The surface to be covered here is mixed. Two helices present mostly nonpolar side chains, but arginines stand among them, and beside the helices runs a strand whose backbone can hydrogen-bond with a partner. A good binder has to fill the greasy parts, satisfy the positive charges, and line up its own backbone with the strand, all at once.

The target is a STAS/SEC14 domain-containing protein from Reyranella, and the binder is a nanobody. Every structure and every outcome described here is computed; nothing has been measured in the laboratory.

Target sequence (possibly one domain of the protein): MLYWIIDSRKRLVTHTAEGELTRGDLTAYFDAVTAADAWSWRKLFDARKARPTMTAEDLMAIGVRIRAQHARGVAGPIAIVLPEVESDTFTRLLGFIAVADRPMRVFKTLDPARQWIETT

Starting nanobody sequence: EVQLVESGGGLVQPGGSLRLSCAASGYTSRIPFSGWYRQAPGKGREFVAAIDNSGFTYYADSVKGRFTISRDNSKNTVYLQMNSLRAEDTAVYYCAAIRLSGTVTKYWGQGTQVTVSS

A model of the two together, with the target as the first chain:
Amino acid sequence: MLYWIIDSRKRLVTHTAEGELTRGDLTAYFDAVTAADAWSWRKLFDARKARPTMTAEDLMAIGVRIRAQHARGVAGPIAIVLPEVESDTFTRLLGFIAVADRPMRVFKTLDPARQWIETT
Amino acid sequence: EVQLVESGGGLVQPGGSLRLSCAASGYTSRIPFSGWYRQAPGKGREFVAAIDNSGFTYYADSVKGRFTISRDNSKNTVYLQMNSLRAEDTAVYYCAAIRLSGTVTKYWGQGTQVTVSS
């Protein structure tokens, strides 16, 4: 499950994954950010409790979507809080997310990630 | 600092083969995610293939069955074997490597030209 808050006052998108994280979850999130015209905003991705279940095909499709959106308008910086449970699938997702040319940083805990992204 | 150098590009006839190499230098830690992208004139940069630190491979639909990505960790080199080349494979091929610790850094090579022409 993935849920998000698009904060127009701070120009910050926070998204949180809890339990199963699917391609469908990320597609719905990308659609919501696009509809809100917030693709260029700062992003905080809290994946501490995420269990990604995406296939290789899903991961490639996510990468295509991010590159296509980035080509239309530069994606904003992203801070990512890593899953507490080690996940090869999440590491692979990060590889496909990272191809967009924007500031990106990974963290083990939420507080430093929030501090970094809010001062970017 | 990581530097990436591509080699192996050139002119080849349709149906021919080329092998691209991407040698990494400067940074001695294993690169966890490496890949190949290509850019044809007037187009955006397109994903071709990738290999992760577990050796798992990923291919664009347009190259599946024709291209093979591989890695030699002892040489810090990633390869792209391109078989059954077509005119639409003509592009500048870029190697990419991604460091996923702390500040995420993406490294690009300078590119190598592949031209498929009769």
């Amino acid at each position: 499950m993935l849920y998000w808050i698009i904060d127009s006052r701070k120009r910050l998108v926070t998204h949180t994954a809890e339990g199963e994280l699917t391609r469908g979850d990320l597609t719905a999130y990308f659609d919501a950010v696009t509809a809100a015209d917030a693709w260029s905003w700062r992003k905080l991705f809290d994946a501490r409790k995420a269990r990604p279940t995406m296939t290789a095909e899903d991961l490639m499709a996510i990468g295509v979507r991010i590159r296509a959106q980035h080509a239309r308008g530069v994606a904003g910086p992203i801070a990512i809080v890593l899953p507490e449970v080690e996940s090869d699938t999440f590491t692979r997702l990060l590889g496909f997310i990272a191809v967009a040319d924007r500031p990106m940083r990974v963290f083990k805990t939420l507080d430093p990630a929030r501090q970094w992204i809010e001062t970017t | 600092e990581v530097q990436l150098v591509e080699s192996g590009g050139g002119l080849v006839q349709p149906g021919g083969s080329l092998r691209l190499s991407c040698a990494a230098s400067g940074y001695t830690s294993r690169i966890p995610f490496s890949g190949w992208y290509r850019q044809a004139p007037g187009k955006g940069r397109e994903f071709v293939a990738a290999i992760d630190n577990s050796g798992f491979t990923y291919y664009a639909d347009s190259v599946k069955g024709r291209f093979t990505i591989s890695r030699d960790n002892s040489k810090n080199t990633v390869y792209l074997q391109m078989n059954s080349l077509r005119a639409e494979d003509t592009a500048v091929y870029y190697c990419a490597a991604i460091r996923l610790s702390g500040t995420v850094t993406k490294y690009w090579g300078q590119g190598t030209q592949v031209t498929v022409s009769s």

Residues are numbered sequentially along each chain as shown, not by an antibody scheme.

In the starting model, CDR2 covers the helices. Asp52 of the binder forms a salt bridge with target Arg92, while binder Phe56 and Tyr58 lie over target Ala56 and its neighbors. Phe33 in CDR1 rests on target Gly95 and Phe96. CDR3 runs beside the strand, where the backbones of binder Gly102 and Val104 hydrogen-bond with those of target Val106 and Met104. Two framework residues, Tyr37 and Phe47, add nonpolar contact, reaching target Val99 and Met60 among others.

## Design 1: Leu100 to Phe, Val104 to Ala

Should the binder carry Leu100 to Phe and Val104 to Ala, both in CDR3, its affinity for the target is predicted to fall. In the starting design, Leu100 sits against target Leu94, and Val104 covers target Met104 while its backbone bonds to the strand. The model does not place the variant with confidence, so its new contacts cannot be read. One possible reason is size: Ala offers Met104 less nonpolar surface than Val. The two substitutions are not separated, and the starting design remains the best design so far.

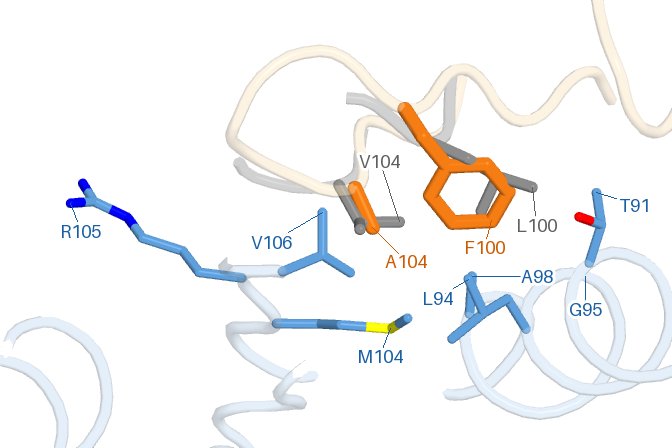
Leu100 to Phe and Val104 to Ala, with the old side chains in gray, the new ones in orange, and target residues including Leu94, Met104 and Val106 in blue. In every panel, a dashed line is a polar contact in that particular model; the text follows the consensus of the predictions, so the two can differ.

## Design 2: Phe33 to Val, Phe56 to Asp, Lys106 to Asn

Note: the set Phe33 to Val, Phe56 to Asp and Lys106 to Asn is expected to weaken the complex with the target by a wide margin. Phe33 (CDR1) lies on target Gly95 and Phe96, Phe56 (CDR2) on Ala56 and Arg92. Lys106 (CDR3) rests on Val99, and its side chain hydrogen-bonds to that residue's backbone. None of the replacements is placed reliably. A likely contribution is the loss of two aromatic rings from a largely nonpolar surface, though the blame cannot be divided among three changes. The starting design stays in place.

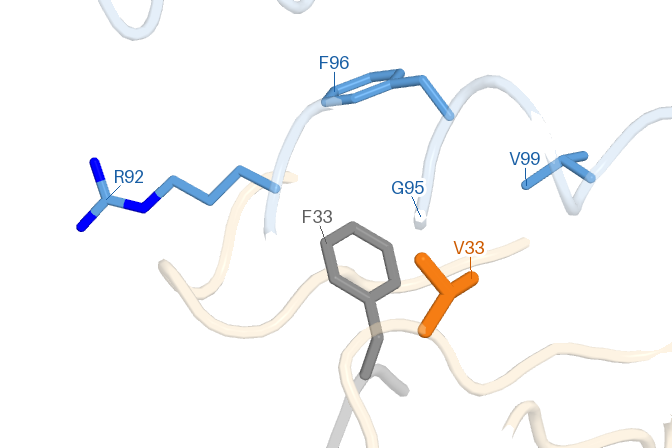
Phe33 to Val in the binder, near target residues Arg92, Gly95, Phe96 and Val99.

## Design 3: Phe56 to Trp, Leu100 to Tyr, Ser101 to Tyr

So, the variant with Phe56 to Trp, Leu100 to Tyr and Ser101 to Tyr versus the best design so far: the variant is predicted to bind much weaker. Phe56 in CDR2 contacts target Ala56 and Arg92. In CDR3, Leu100 meets Leu94, and Ser101 only grazes Val106. All three new side chains are larger, and the model finds no dependable arrangement for them. Crowding is a reasonable inference, but which residue would cause it remains open. Nothing is carried forward.

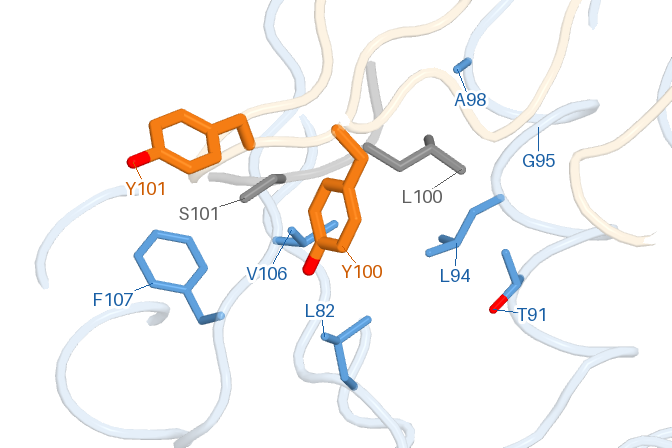
Leu100 to Tyr and Ser101 to Tyr, with the variant laid onto the earlier design's pose, near target residues including Leu94, Gly95, Ala98 and Val106.

## Design 4: Phe33 to Tyr, Gly102 to Val

Let's talk about Phe33 to Tyr and Gly102 to Val. Together they are predicted to hurt binding to the target severely. Phe33 (CDR1) sits on target Gly95 and Phe96; Gly102 (CDR3) contributes a backbone-to-backbone hydrogen bond with Val106. The variant's interface is too uncertain to show what replaces these contacts. Tyr keeps the aromatic ring and adds a hydroxyl, whereas Val puts a side chain where there was none, and that added bulk may disturb the pairing with the strand. The pair is not isolated, and the starting design still leads.

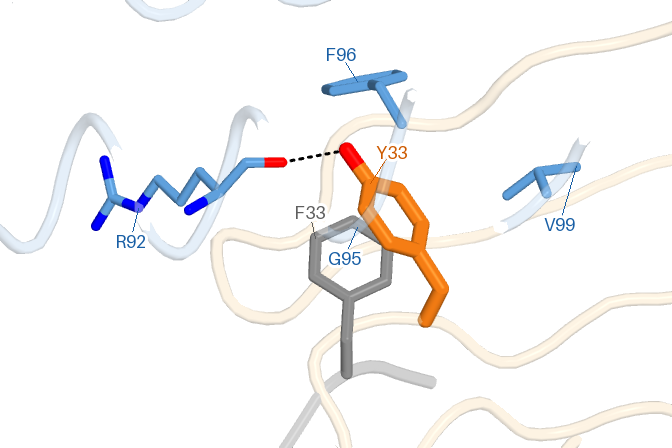
Phe33 to Tyr in the binder, near target residues Arg92, Gly95, Phe96 and Val99.

## Design 5: Gly102 to Ala, Thr103 to Phe

Predicted binding affinity following Gly102 to Ala and Thr103 to Phe turns out far lower. These are neighbors in CDR3. Gly102 pairs with the backbone of target Val106, and Thr103 makes only slight contact with Met104 and Arg105. With both changed, the model no longer commits to a pose. Ala is a small addition and Phe a large one, so extra bulk beside the strand is a plausible cause, without showing which residue matters more. Both substitutions are dropped.

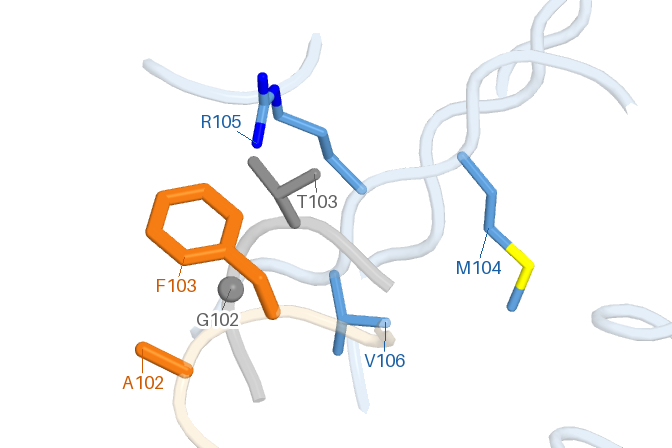
Gly102 to Ala and Thr103 to Phe, near target residues Met104, Arg105 and Val106.

## Design 6: Ser54 to Asn, Gly102 to Asn

Binding is evaluated for Ser54 to Asn and Gly102 to Asn, which are predicted to hurt it badly. Ser54, in CDR2, has little more than a passing contact with target Arg92, while Gly102, in CDR3, holds its backbone bond to Val106. The replacements have no trustworthy positions in the model. Since Ser54 has less contact to lose, the new side chain at 102 may be the larger problem, but this design cannot prove it. The starting sequence is kept.

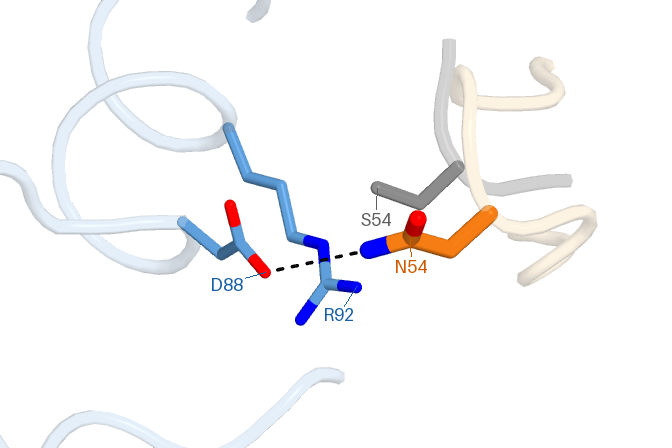
Ser54 to Asn in the binder, near target residues Asp88 and Arg92.

## Design 7: Tyr58 to Phe, Leu100 to Gly

Should the binder carry Tyr58 to Phe and Leu100 to Gly, its affinity for the target is predicted to fall steeply. Tyr58 (CDR2) touches target Ala56, Met60, Arg92 and Phe96, and also hydrogen-bonds to Arg92. Leu100 (CDR3) covers Leu94. Phe lacks the hydroxyl of Tyr, and Gly has no side chain to set against Leu94, so each change plausibly removes something useful. The variant's own contacts are unresolved, and the starting design remains the reference.

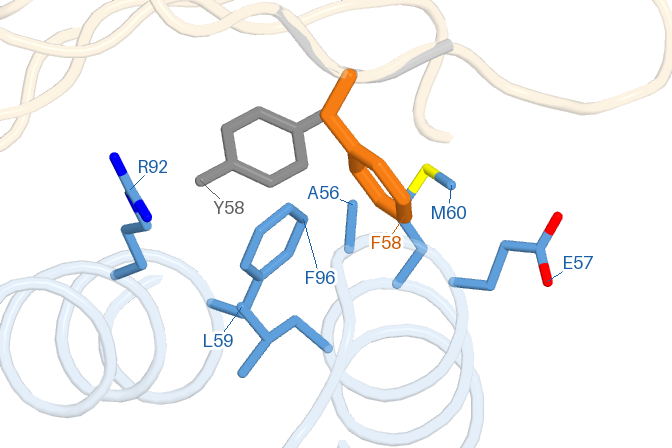
Tyr58 to Phe, with the variant laid onto the earlier design's pose, near target residues including Ala56, Met60, Arg92 and Phe96.

## Design 8: Phe33 to Pro, Tyr58 to Met, Gly102 to Lys

Note: the combination of Phe33 to Pro, Tyr58 to Met and Gly102 to Lys is expected to weaken the complex with the target greatly. It alters CDR1, CDR2 and CDR3 together: the ring over target Gly95 and Phe96, the tyrosine bonded to Arg92, and the glycine paired with Val106. No reliable interface emerges. Pro removes an aromatic ring and Lys adds a long side chain at the strand; either could be responsible, and the part played by Met58 cannot be judged from this set. None of the three is retained.

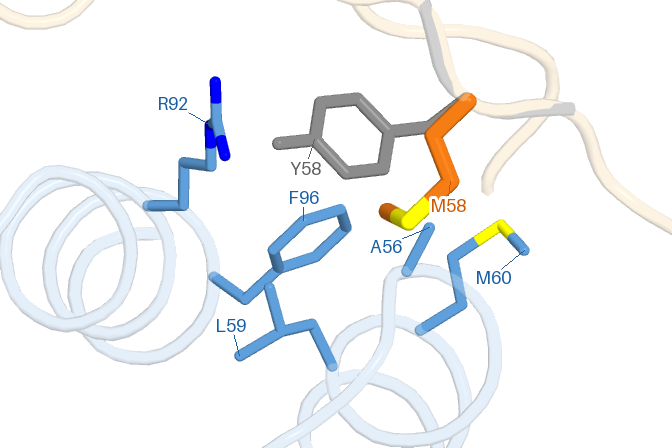
Tyr58 to Met, with the variant laid onto the earlier design's pose, near target residues Ala56, Leu59, Met60, Arg92 and Phe96.

## Design 9: Phe33 to Leu, Lys106 to Tyr

So, the variant with Phe33 to Leu and Lys106 to Tyr versus the best design so far: the variant is predicted to bind much weaker. Leu in CDR1 is still nonpolar but has no ring to lay on target Gly95 and Phe96. Tyr in CDR3 replaces a lysine whose side chain hydrogen-bonds to the backbone of Val99 and rests on that residue. The new contacts are not defined. Losing the aromatic ring at 33 may contribute, as may losing the lysine's positive charge. The starting design holds its place.

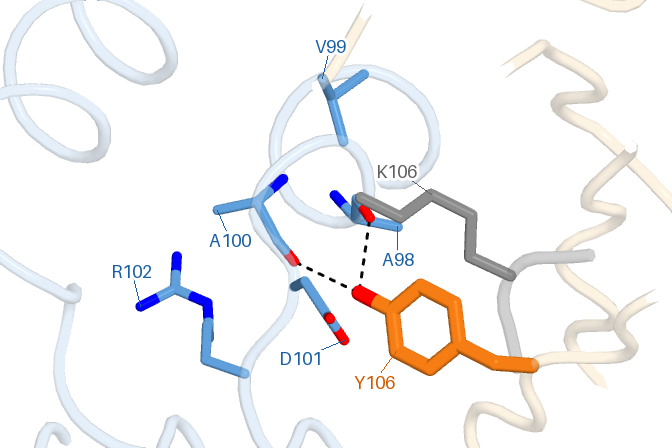
Lys106 to Tyr in the binder, near target residues including Ala98, Val99 and Asp101.

## Design 10: Asp52 to Gly, Tyr58 to Glu, Thr103 to Pro

Let's talk about Asp52 to Gly, Tyr58 to Glu and Thr103 to Pro. As a set they are predicted to hurt binding to the target. In CDR2, Asp52 forms the salt bridge with target Arg92, and Tyr58 contacts the same arginine along with Ala56, Met60 and Phe96. Thr103, in CDR3, lightly meets Met104 and Arg105. Gly cannot supply the negative charge that Asp52 gives Arg92, which is a likely cost. With the pose unsettled, it is unclear whether Glu58 makes up any of it. The starting design continues unchanged.

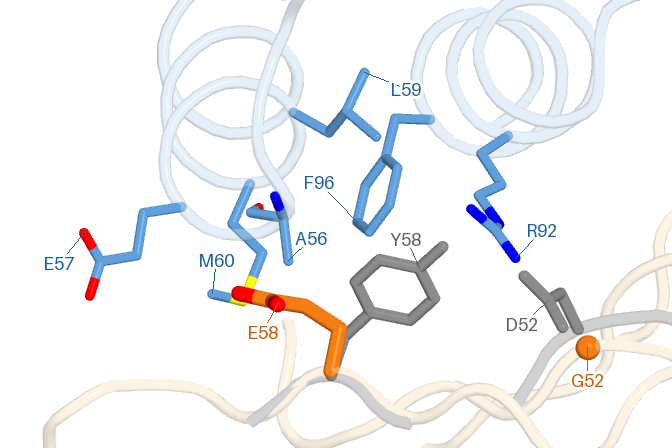
Tyr58 to Glu and Asp52 to Gly, with the variant laid onto the earlier design's pose, near target residues including Ala56, Met60, Arg92 and Phe96.

## Design 11: Phe56 to Asp, Tyr58 to Leu, Ile98 to Phe

Predicted binding affinity following Phe56 to Asp, Tyr58 to Leu and Ile98 to Phe turns out far lower. Phe56 and Tyr58 in CDR2 share target Ala56 and Arg92, and Ile98 in CDR3 rests on Gly95 and Ala98. The model gives no firm position for any replacement. Asp is charged and small where Phe offered a broad nonpolar ring, which may leave the helix surface poorly covered. That is only one of three candidates, and the best design so far is still the starting one.

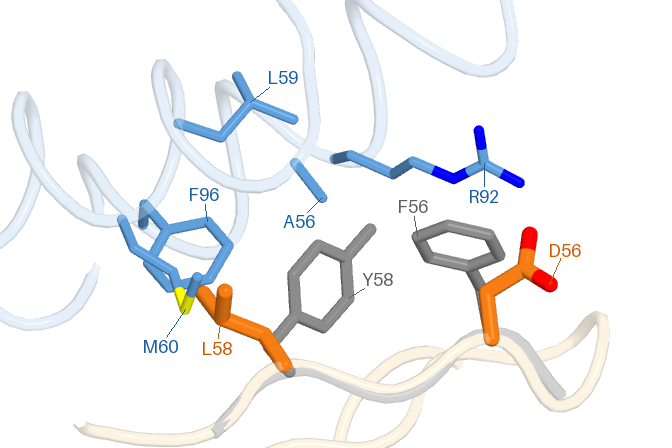
Tyr58 to Leu and Phe56 to Asp, with the variant laid onto the earlier design's pose, near target residues Ala56, Leu59, Met60, Arg92 and Phe96.

## Design 12: Asn53 to Arg, Tyr58 to Met

Binding is evaluated for Asn53 to Arg and Tyr58 to Met, which are predicted to help it greatly. Both lie in CDR2. Position 53 has no steady target contact before or after. At 58, Tyr gives up its hydrogen bond to target Arg92 and its contact with Met60; Met touches Ala56, Leu59, Arg92 and Phe96 instead. Its flexible, nonpolar side chain plausibly suits this patch. In CDR3, binder Lys106 gains a salt bridge with Asp101 and Val104 reaches Arg105, shifts that the substitutions do not directly explain. Arg53 and Met58 are carried forward together, their shares unseparated.

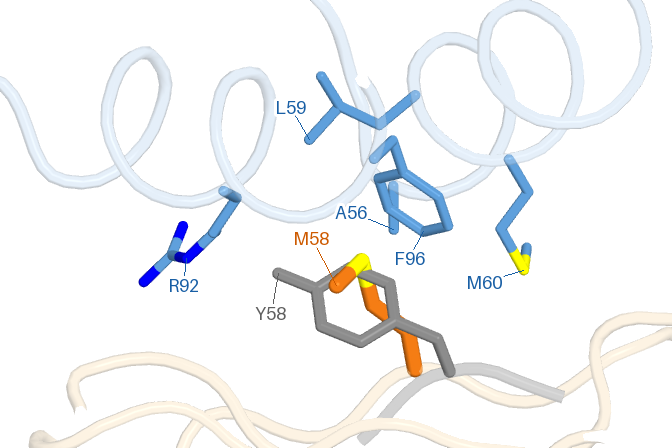
Tyr58 to Met in the binder, near target residues Ala56, Leu59, Met60, Arg92 and Phe96.

## Design 13: Phe33 to Gly, Lys106 to Gly

Should the binder carry Phe33 to Gly and Lys106 to Gly, its affinity for the target is predicted to fall sharply. In the best design so far, Phe33 (CDR1) lies against target Arg92, Gly95 and Phe96. Lys106 (CDR3) contacts Val99 and pairs its charge with Asp101. Gly has no side chain to do either job, so the loss fits simple chemistry, even though the variant's pose is uncertain and the two positions change together. The design with Arg53 and Met58 stays in front.

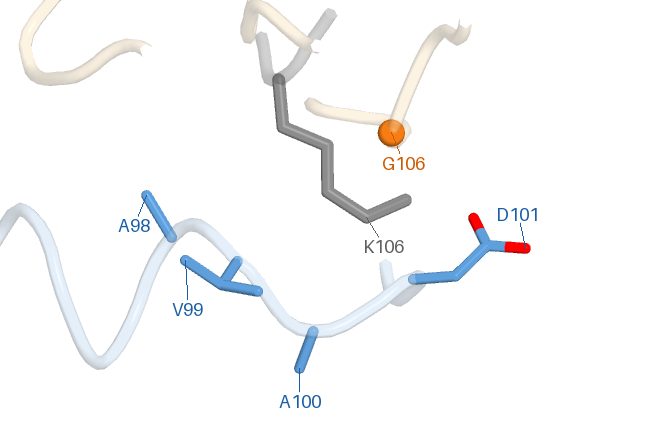
Lys106 to Gly in the binder, near target residues Ala98, Val99, Ala100 and Asp101.

## Design 14: Met58 to Tyr, Gly102 to Asp

Note: the pair Met58 to Tyr and Gly102 to Asp is expected to weaken the complex with the target by a wide margin. The first restores the original CDR2 residue, and here the contacts can be read. Tyr58 meets target Ala56, Met60 and Phe96 but not Leu59 or Arg92. In CDR3, Asp102 merely brushes Val106 without the backbone bond, and Val104 loses its own backbone bond to Met104. Binder Phe47 also leaves Met60, while Ser54 gains a hydrogen bond to Arg92. The lost strand pairing probably outweighs that gain. Met58 and Gly102 are kept.

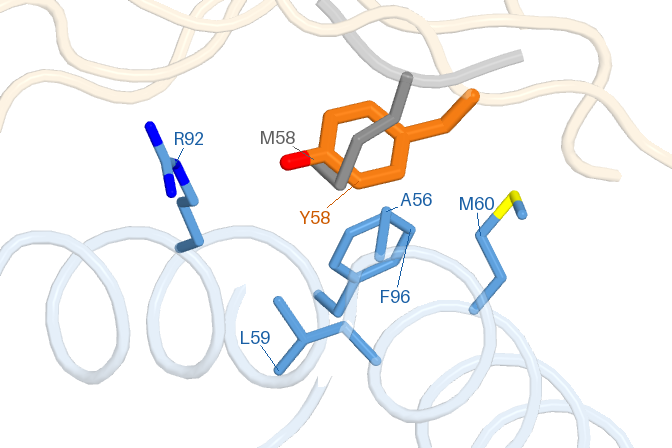
Met58 to Tyr in the binder, near target residues Ala56, Leu59, Met60, Arg92 and Phe96.

## Design 15: Phe33 to Asp, Gly102 to Arg

So, the variant with Phe33 to Asp and Gly102 to Arg versus the best design so far: the variant is predicted to bind much weaker. Asp in CDR1 takes the place of the ring that touches target Arg92, Gly95 and Phe96. Arg in CDR3 replaces the glycine paired with Val106. The model cannot settle the new interface. Asp might have been expected to attract Arg92, but it covers far less nonpolar surface than Phe, a plausible part of the loss alongside the bulk of Arg102. Neither is adopted.

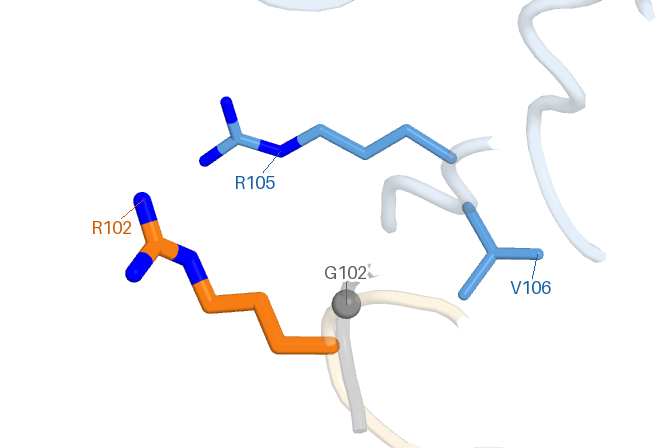
Gly102 to Arg in the binder, near target residues Arg105 and Val106.

## Design 16: Ser34 to Ile, Thr103 to Val

Let's talk about Ser34 to Ile and Thr103 to Val. Together they are predicted to help binding to the target. Position 34, in CDR1, has no steady target contact either way. In CDR3, Val103 rests against target Arg105, where Thr made only slight contact; a more nonpolar side chain may suit the hydrocarbon part of that arginine. Elsewhere, Tyr37 trades its nonpolar contacts with Arg67 and Val99 for a hydrogen bond to the backbone of Val99. Phe47 gains Val99, Ser54 bonds to Arg92, and Phe33 leaves Phe96. Ile34 and Val103 join Arg53 and Met58 in the best design so far.

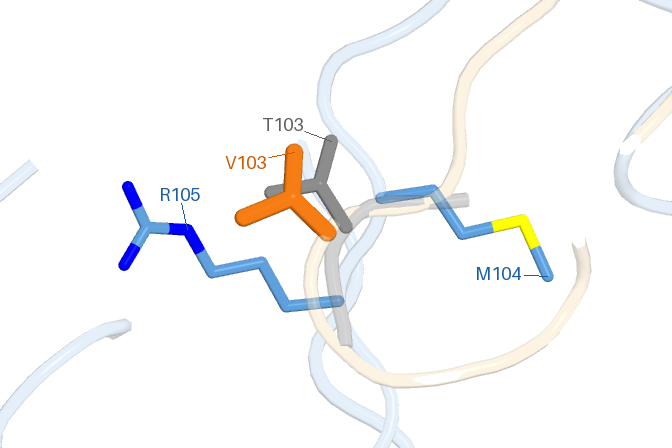
Thr103 to Val in the binder, near target residues Met104 and Arg105.

## Design 17: Phe56 to Ile, Val104 to Phe

Predicted binding affinity following Phe56 to Ile and Val104 to Phe turns out far lower. Phe56 (CDR2) covers target Ala56, Arg92 and Phe96. Val104 (CDR3) lies on Met104 and holds a backbone bond to it. The variant's contacts are not resolved. Ile is nonpolar but lacks the aromatic ring, and Phe at 104 is much larger than Val; either mismatch could matter, and they are not tested apart. The previous best is retained.

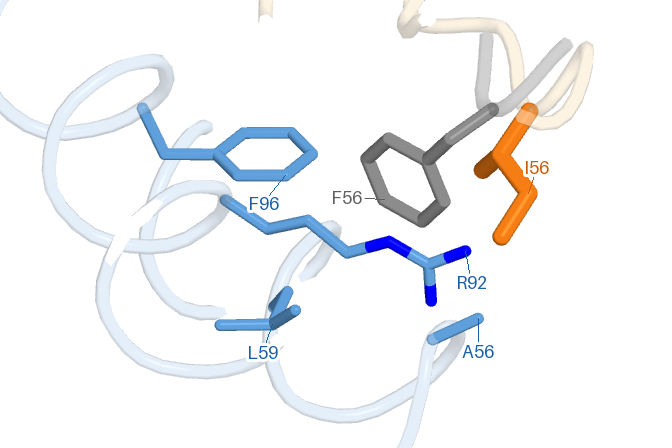
Phe56 to Ile in the binder, near target residues Ala56, Leu59, Arg92 and Phe96.

## Design 18: Pro32 to Asn, Thr57 to Ala, Tyr59 to Phe

Binding is evaluated for Pro32 to Asn, Thr57 to Ala and Tyr59 to Phe, which are predicted to help it. Pro32, in CDR1, rests on target Thr91; Asn32 hardly meets it. In CDR2, Ala57 comes just within reach of Met60, and residue 59 gains a hydrogen bond to Arg67 through its backbone, not through the new Phe side chain. These modest changes do not clearly explain the improvement, and no single substitution can be credited. All three are carried forward.

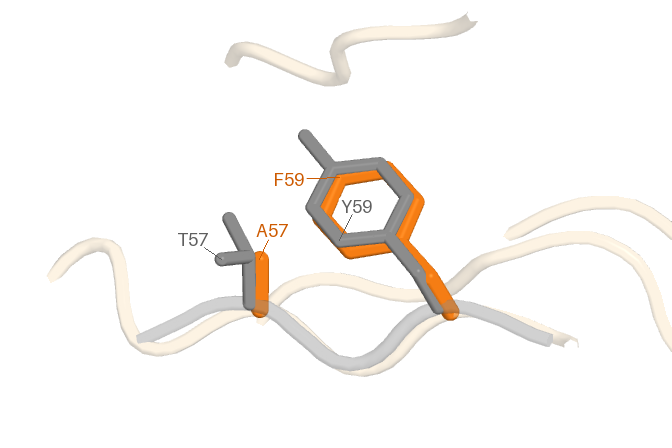
Thr57 to Ala and Tyr59 to Phe in the binder, with no target residue close enough to be drawn.

## The best design overall

The best design overall is this last one. It carries Asn32, Ile34, Arg53, Ala57, Met58, Phe59 and Val103, and it is predicted to bind far better than the starting nanobody.

Final nanobody sequence: EVQLVESGGGLVQPGGSLRLSCAASGYTSRINFIGWYRQAPGKGREFVAAIDRSGFAMFADSVKGRFTISRDNSKNTVYLQMNSLRAEDTAVYYCAAIRLSGVVTKYWGQGTQVTVSS

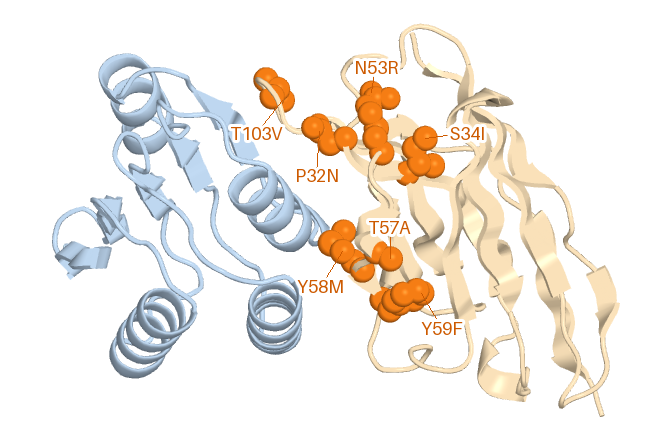
The whole final complex, with the target in pale blue, the binder in pale orange, and the side chains that differ from the start shown as orange spheres.

## What this target wants from a binder

The predictions favor a broad nonpolar cover over the helices, with charge placed only where a partner waits. At binder positions 33 and 56 they favor Phe. Smaller, polar or charged replacements appear only in losing designs, as do Tyr at 33 and Trp at 56, though always alongside other changes. Met at 58 belongs to the best design, where it meets target Gly95 and Phe96. It also appears in one losing set, so it is not sufficient by itself.

The arginines call for negative or hydrogen-bonding partners. Asp52 and Ser54 serve target Arg92, and the unchanged framework residue Asp61 forms a salt bridge with Arg67. At the other edge, Lys106 suits target Asp101 and the nearby backbone; Asn, Tyr and Gly there all sit in designs predicted to be much weaker.

Along the strand, the predictions favor Gly at 102. Ala, Val, Asn, Asp, Lys and Arg all accompany large losses, whatever their charge, which points to added bulk as the common problem, although no design tests it alone. Val fits at 104, where neither Ala nor Phe is favored, and also at 103, facing Arg105. Leu at 100 covers target Leu94 and Gly95, and designs that put Phe, Tyr or Gly there do worse.

The gains linked to positions 32, 34, 53, 57 and 59 are harder to teach from, because their side chains show little or no steady contact with the target. They are best treated as helpful in combination, for reasons the contacts do not reveal.